# A nanobody against a thioredoxin-like protein from Halanaerobium

The target is a thioredoxin-like protein from Halanaerobium, or possibly one domain of it.

Target sequence: MSQNILKICIGTPCHLMGAADLMESVEELDKSLRDKIELKTSHCIDNCCDKAPVAEFNGKIYQDLNPEKLYKIISDNIR

Starting nanobody: QVQLVESGGGMVQPGGSLRLSCAASGFTYDSYTSSWVRRAPGKGPEWVSTIFGRDGIIDYADSVKGRFTISRDNAKNTLYLQMNSLKPEDTALYYCAKLYRDYGRSGFYWGQGTQVTVSS

In silico complex, binder last:
């Protein structure tokens, strides 16, 4: 049930605003999705400024994210 | 009328401790994310630590992990940074920042900073 792992990359000022926005958007998910997700932070995935915000969901890396893109990734890939 | 006011800075010897506070007022949004960022003389901003969201997931820059502790008191709208084992390289102006999120918009409000000087 809690085997969906979402890691959001933080660790530099250029990531901070985007990462914080993603973290808070995950907290706003419906309980049916939120309860299936273990949310973690991760330090620096390379090329952060050009590809940020970056996250890893269930082992796959996604770049240039916003809350809408992240929601679709979660909805399409949740186990 | 949104205001962030840092305090608790000062001059200490290496190995000393300081506790910074950041009092927030005037916020009407449900964002809980708050950060400490520092700027050393002649350098750009360096992220120190963040508490993310209502759940309060915490992370630190590697340079301060184990020495600094971020905390908050949501009832008082106050963010804290406990700084132990201070080093000369921790000398900087320390800013608090608080995320605002309005529908479709986000950004940080910043305080004026409080000076921390670590010197013999």
């Amino acid at each position: 049930m809690s085997q969906n792992i979402l890691k959001i990359c933080i660790g530099t000022p250029c990531h901070l605003m985007g990462a914080a926005d993603l973290m808070e958007s995950v907290e706003e998910l419906d309980k049916s999705l939120r309860d299936k997700i273990e949310l973690k932070t991760s330090h620096c995935i390379d090329n952060c400024c050009d590809k940020a915000p970056v996250a890893e969901f269930n082992g796959k890396i996604y770049q240039d994210l916003n809350p809408e893109k992240l929601y679709k990734i979660i909805s399409d890939n949740i186990r | 009328q949104v205001q962030l006011v840092e305090s608790g800075g000062g001059m200490v010897q290496p190995g000393g401790s300081l506790r910074l506070s950041c009092a927030a007022s005037g916020f009407t949004y449900d964002s809980y994310t708050s950060s400490w960022v520092r700027r050393a003389p002649g350098k750009g901003p360096e992220w120190v630590s963040t508490i993310f969201g209502r759940d309060g997931i915490i992370d630190y820059a590697d340079s301060v992990k184990g020495r600094f502790t971020i905390s908050r008191d949501n009832a008082k709208n106050t963010l804290y940074l406990q700084m132990n084992s201070l080093k000369p390289e921790d000398t900087a102006l320390y800013y608090c920042a608080k995320l605002y999120r309005d529908y479709g918009r986000s950004g940080f409000y910043w305080g004026q900073g409080t000076q921390v000087t670590v010197s013999s």

The site centres on a helix bearing nonpolar Leu16, Met17, Ala19, Ala20 and Met23 beside acidic Asp21, Glu24 and Glu27. Around it lie Ile10 to Pro13, Arg34, Leu39, Thr41 and His43. The nanobody engages this surface with its framework and all three binding loops, CDR1 to CDR3. Numbering is sequential along each chain and follows no antibody scheme.

All structures and binding outcomes here are computed predictions, not measurements. Each mutant is compared with the parent sequence, the best design up to that point.

## L99F/S106A

This pair of CDR3 replacements is predicted to improve binding. Phe99 keeps leucine's contacts with target Ala20 and Glu24 and also reaches Asp21, while binder residue 106 only grazes the target in either form. The ring may cover the helix more fully, although its effect is not isolated. Both replacements enter the parent sequence.

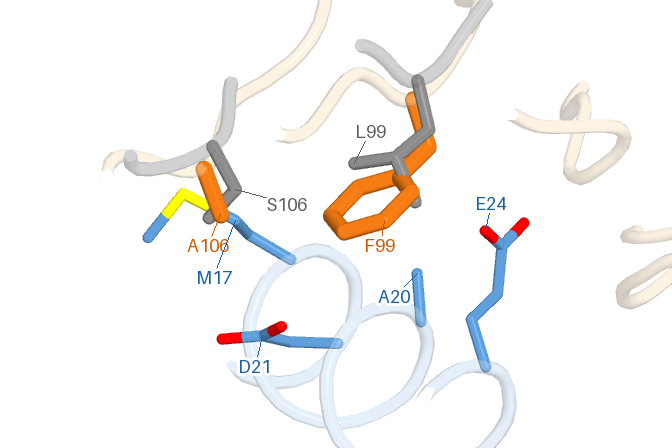
L99F/S106A near target Met17, Ala20, Asp21 and Glu24, with old side chains gray, new ones orange and target residues blue. Dashes in these pictures mark polar contacts in a single prediction; the text goes by what most predictions agree on, which may be fewer bonds.

## T33V

In CDR1, T33V is predicted to destabilize the complex. Valine still touches target Ala20 and adds Met23, but threonine's hydrogen bonds to Glu24 disappear. Since the two side chains are similar in size, the missing hydroxyl is the likely cause.

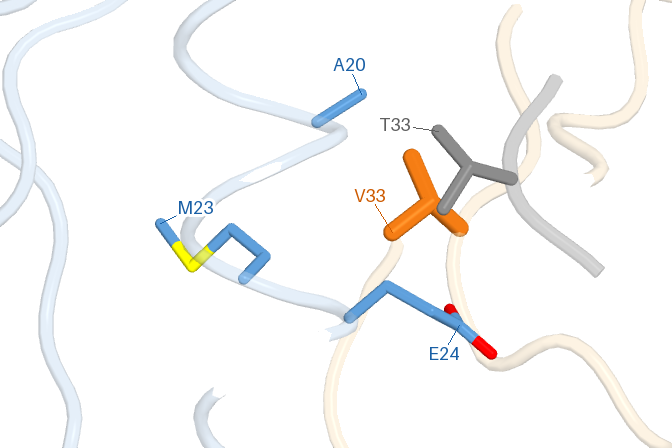
T33V beside target Ala20, Met23 and Glu24.

## I57L/D59W

The CDR2 mutant I57L/D59W is predicted to impair binding severely. Leu57 extends its contacts to target Lys40 and Thr41, but Trp59 rests on Ile10 without aspartate's hydrogen bonds to Thr41 and His43. Binder Tyr60 also loses its backbone bond to His43. Nonpolar bulk seems a poor substitute for this network.

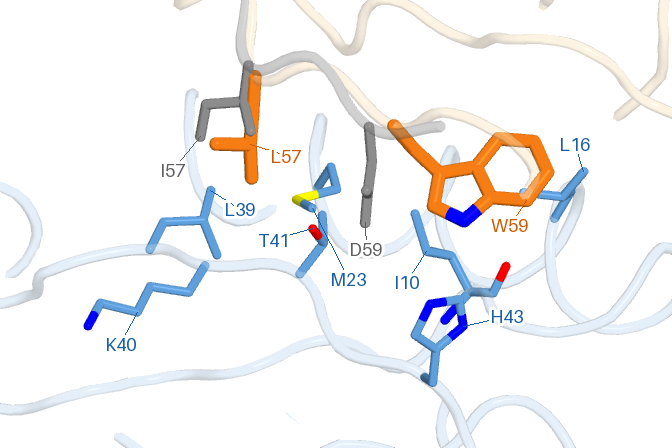
I57L/D59W with target Ile10, Met23, Leu39, Thr41 and His43.

## G53H/F99Y/R101N

Strong destabilization is predicted for G53H/F99Y/R101N. The mutant adds bulk near the acidic helix and removes the arginine that pairs with target Asp21 and Glu28. No reliable bound arrangement emerges, so the cause remains open.

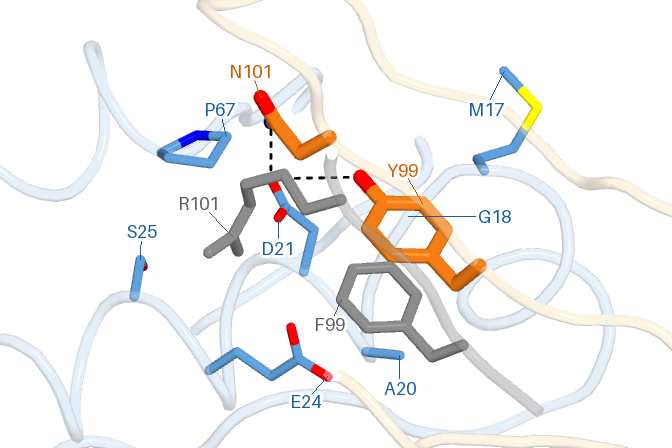
F99Y and R101N near target Ala20, Asp21 and Glu24.

## F52Y/D55F

Together, F52Y and D55F in CDR2 are predicted to impair binding. Tyr52 keeps most of phenylalanine's contacts but loses target Thr41, and Phe55 cannot form aspartate's salt bridge to target Arg34. Either loss could matter.

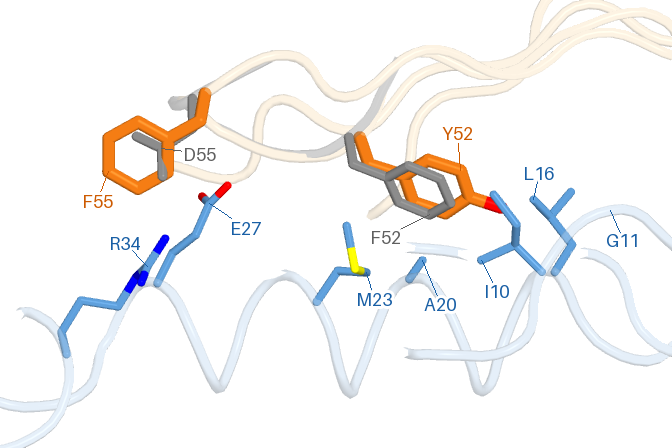
F52Y/D55F with target Ile10, Met23, Glu27 and Arg34.

## F99V/Y100F

The CDR3 mutant F99V/Y100F is predicted to destabilize the complex greatly, and it cannot be placed with confidence. In the parent sequence, Phe99 lies on the target helix while Tyr100 makes no consistent contact, so shrinking residue 99 is the more plausible cause.

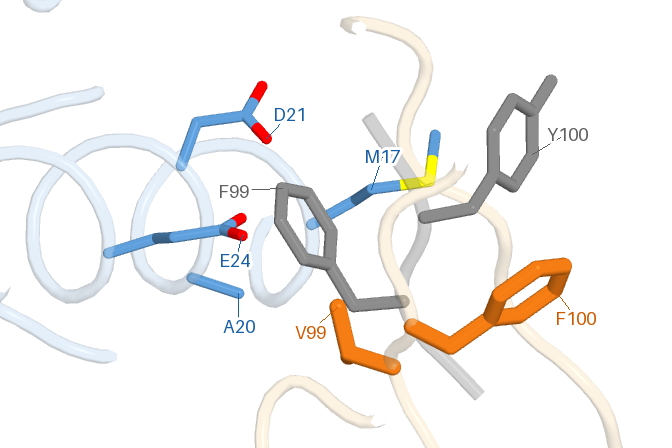
F99V/Y100F near target Met17, Ala20, Asp21 and Glu24.

## D55E

Lengthening an acidic side chain with D55E is predicted to stabilize the complex. The contacts do not explain the gain: both residues pair with target Arg34 and make a backbone hydrogen bond to Glu27, despite its like charge. The extra methylene may permit better geometry. Glu55 joins the parent sequence.

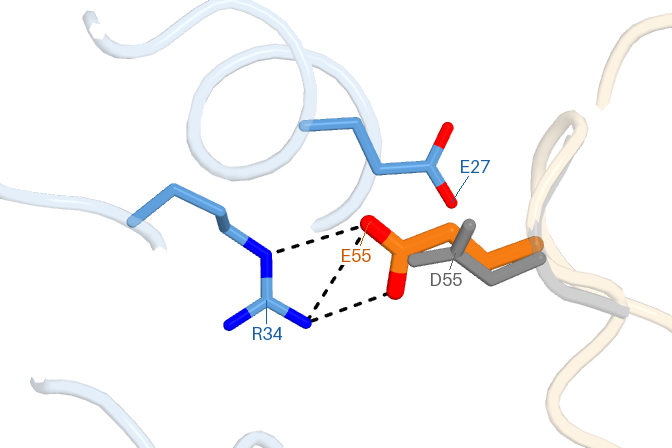
D55E with target Glu27 and Arg34.

## I57F/D59H

Predicted binding is sharply impaired by I57F/D59H. Phe57 touches target Met23 and Leu39 as isoleucine does. His59 keeps a hydrogen bond to target Thr41, but both it and binder Tyr60 lose their bonds to His43. The same loss in I57L/D59W points toward Asp59, although neither mutant isolates it.

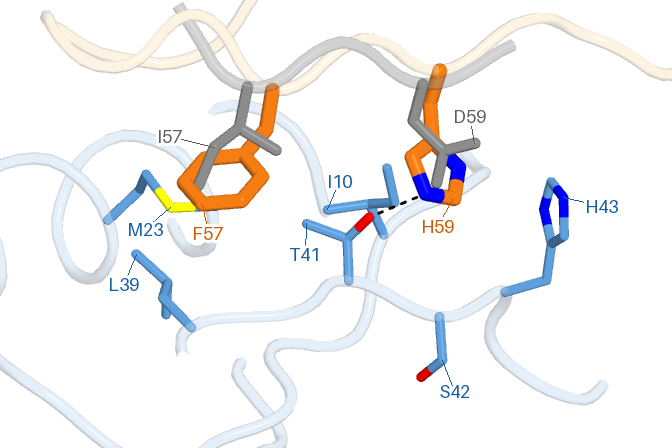
I57F/D59H beside target Met23, Leu39, Thr41 and His43.

## R101K

R101K leaves predicted binding essentially unchanged. In CDR3, lysine keeps the salt bridge to target Asp21 but gives up arginine's bridge to Glu28 and its bond to the Asp21 backbone, which suggests that these add little. The parent sequence retains Arg101.

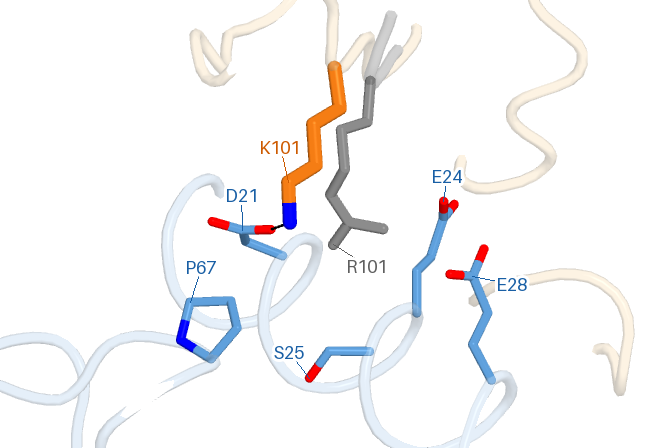
R101K near target Asp21, Glu24 and Glu28.

## Y32K/R54K/R101K

With a lysine in each loop, Y32K/R54K/R101K is predicted to improve binding. Lys32 forms a salt bridge with target Glu24, which tyrosine only brushes. Lys54 keeps the backbone bond to target Glu27 and now lies against that residue, while Lys101 pairs with Asp21. Positive charge suits this acidic stripe, though no single replacement can be credited. All three are carried forward.

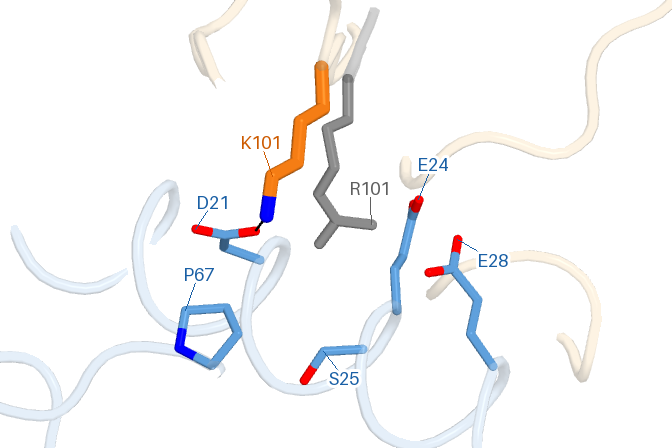
R101K of the triple mutant, with target Asp21, Glu24 and Glu28.

## T33K

T33K is predicted to destabilize the complex severely, and no dependable pose is found. Binder Thr33 sits against target Ala20 while hydrogen-bonding to Glu24. A long lysine probably cannot fit there, however complementary its charge.

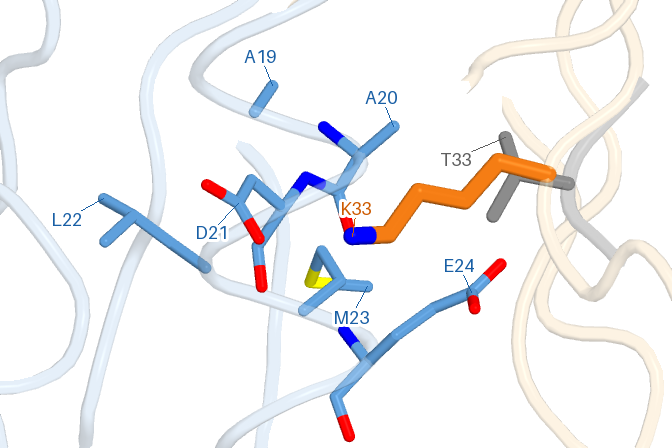
T33K laid onto the parent's pose, near target Ala20, Met23 and Glu24.

## K32N

Predicted stability stays about the same with K32N. Asparagine scarcely reaches target Glu24, so the salt bridge is lost at no evident cost. That bridge alone is therefore unlikely to explain the gain from the three lysines. Lys32 stays in the parent sequence.

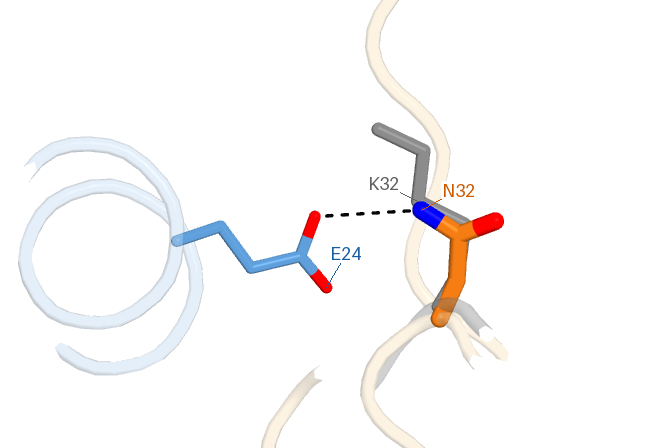
K32N beside target Glu24.

## K54R/E55D

Restoring two starting residues through K54R/E55D is predicted to impair binding greatly. Arg54 gains a salt bridge to target Glu27, but Asp55 lacks the bridge to Arg34. Aspartate makes that bridge in earlier designs, so length alone is no explanation; the loop may sit differently in this background.

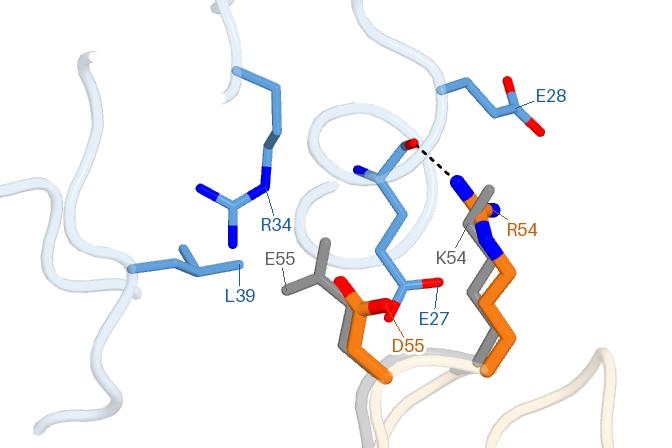
K54R/E55D with target Glu27, Glu28, Arg34 and Leu39.

## F52Y/F99L

A large loss of stability is predicted for F52Y/F99L. Tyr52 loses target Ala19 and Thr41, and Leu99 no longer reaches Asp21. Target Glu24 also trades binder Lys32 for Ser31 and Lys101. These new polar contacts apparently cannot offset the reduced packing.

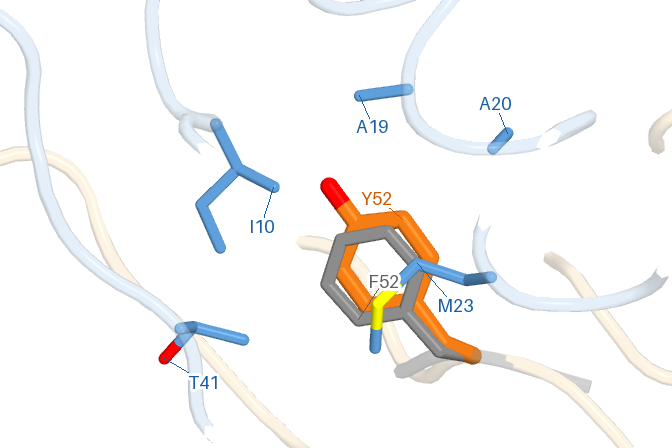
F52Y among target Ile10, Ala19, Ala20, Met23 and Thr41.

## F99T

On its own, F99T is predicted to impair binding strongly. Threonine merely skims target Ala20 and Glu24 and loses Asp21, while binder Ser35 parts from target Leu16. This isolates position 99 and suggests that it needs a large side chain to cover the helix.

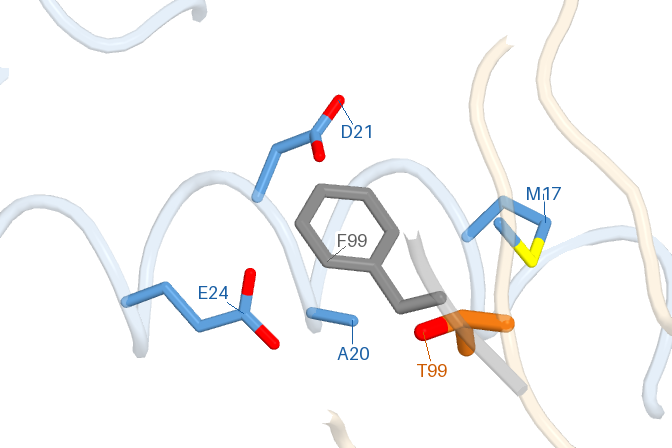
F99T near target Met17, Ala20, Asp21 and Glu24.

## F52M/F108L

Exchanging two rings for aliphatic chains in F52M/F108L is predicted to destabilize the complex markedly. Met52 keeps only target Met23 among its former partners and adds Ile8, while Leu108 in CDR3 loses Ala20. Binder Thr33 also loses its hydrogen bonds to Glu24. Shape appears to matter here as well as hydrophobicity.

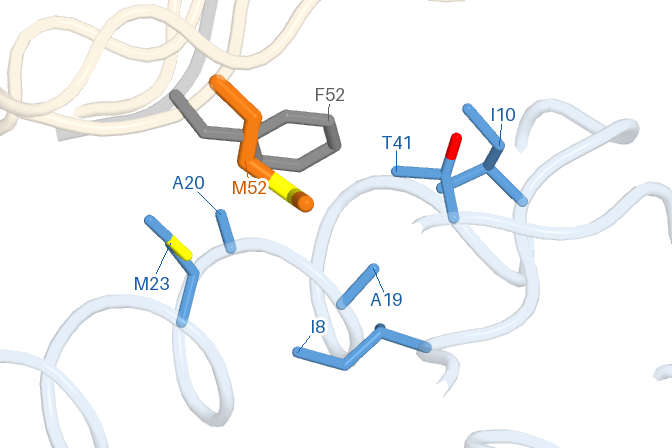
F52M with target Ile8, Ile10, Ala20, Met23 and Thr41.

## F52N/K54Q

The mutant F52N/K54Q is predicted to impair binding severely, with no trustworthy pose to inspect. A small amide is probably ill suited to the nonpolar patch around target Ile10 and Met23, and removing a positive charge near Glu27 may add to the cost.

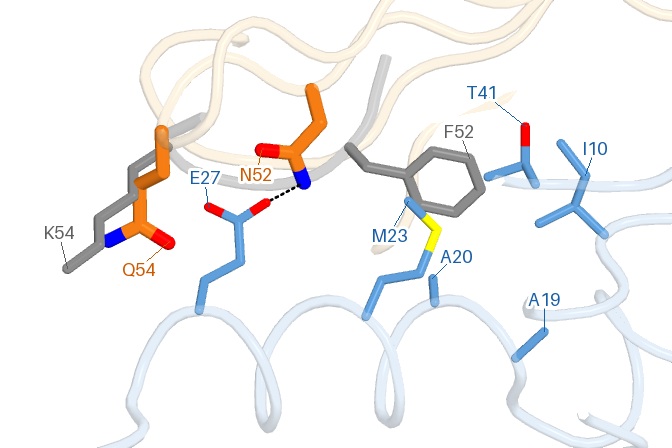
F52N/K54Q near target Ile10, Met23, Glu27 and Thr41.

## F52Y/F99Y

Adding a hydroxyl to each ring in F52Y/F99Y is predicted to destabilize the complex greatly. Tyr99 keeps its packing and gains a hydrogen bond to target Asp21, whereas Tyr52 loses Ala19, Ala20 and Thr41. Every mutant containing Tyr52 fares worse, suggesting that the patch has no room for a hydroxyl, though F52Y is never tested alone.

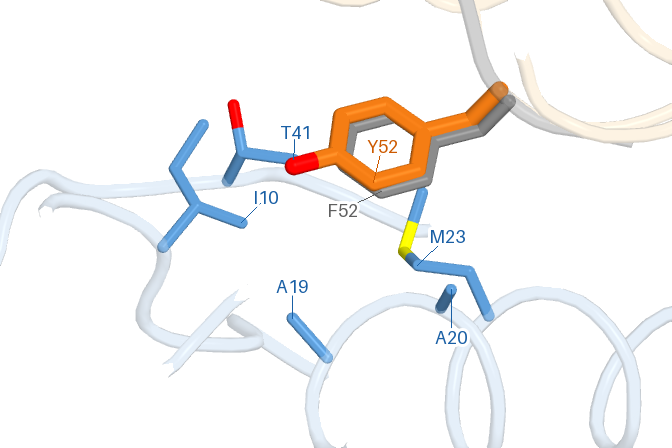
F52Y beside target Ile10, Ala19, Ala20, Met23 and Thr41.

## The final design and what the target favors

The best design is Y32K/R54K/D55E/L99F/R101K/S106A. It is predicted to bind far better than the starting nanobody, with moderate confidence in the modelled interface.

Final sequence: QVQLVESGGGMVQPGGSLRLSCAASGFTYDSKTSSWVRRAPGKGPEWVSTIFGKEGIIDYADSVKGRFTISRDNAKNTLYLQMNSLKPEDTALYYCAKFYKDYGRAGFYWGQGTQVTVSS

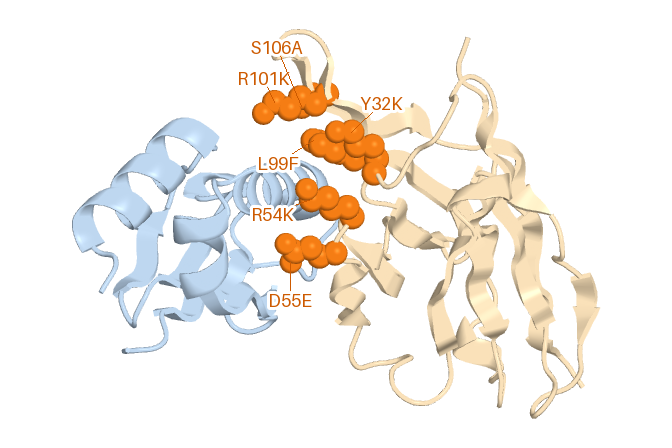
The final complex, with the target pale blue, the binder pale orange and side chains that differ from the start as orange spheres.

The predictions favor an aromatic core. Binder Phe52 covers the patch around target Ile10 and Met23, Phe99 lies across Ala20, Asp21 and Glu24, and Phe108 meets Leu16 and Met17. Framework Trp47, never varied, extends this surface over target Ile10 to Pro13.

Around the core, they favor closely fitted polar groups on the binder: Thr33 for target Glu24, Glu55 for Arg34, and Asp59 for Thr41 and His43. Lysines suit the acidic helix, although binder position 32 tolerates asparagine and position 101 accepts either basic residue.

The predictions argue against small side chains at binder position 99 and against valine or lysine at 33. On the less direct evidence of combined replacements, they also disfavor replacing Phe52, even with tyrosine, and putting a ring in place of Asp59.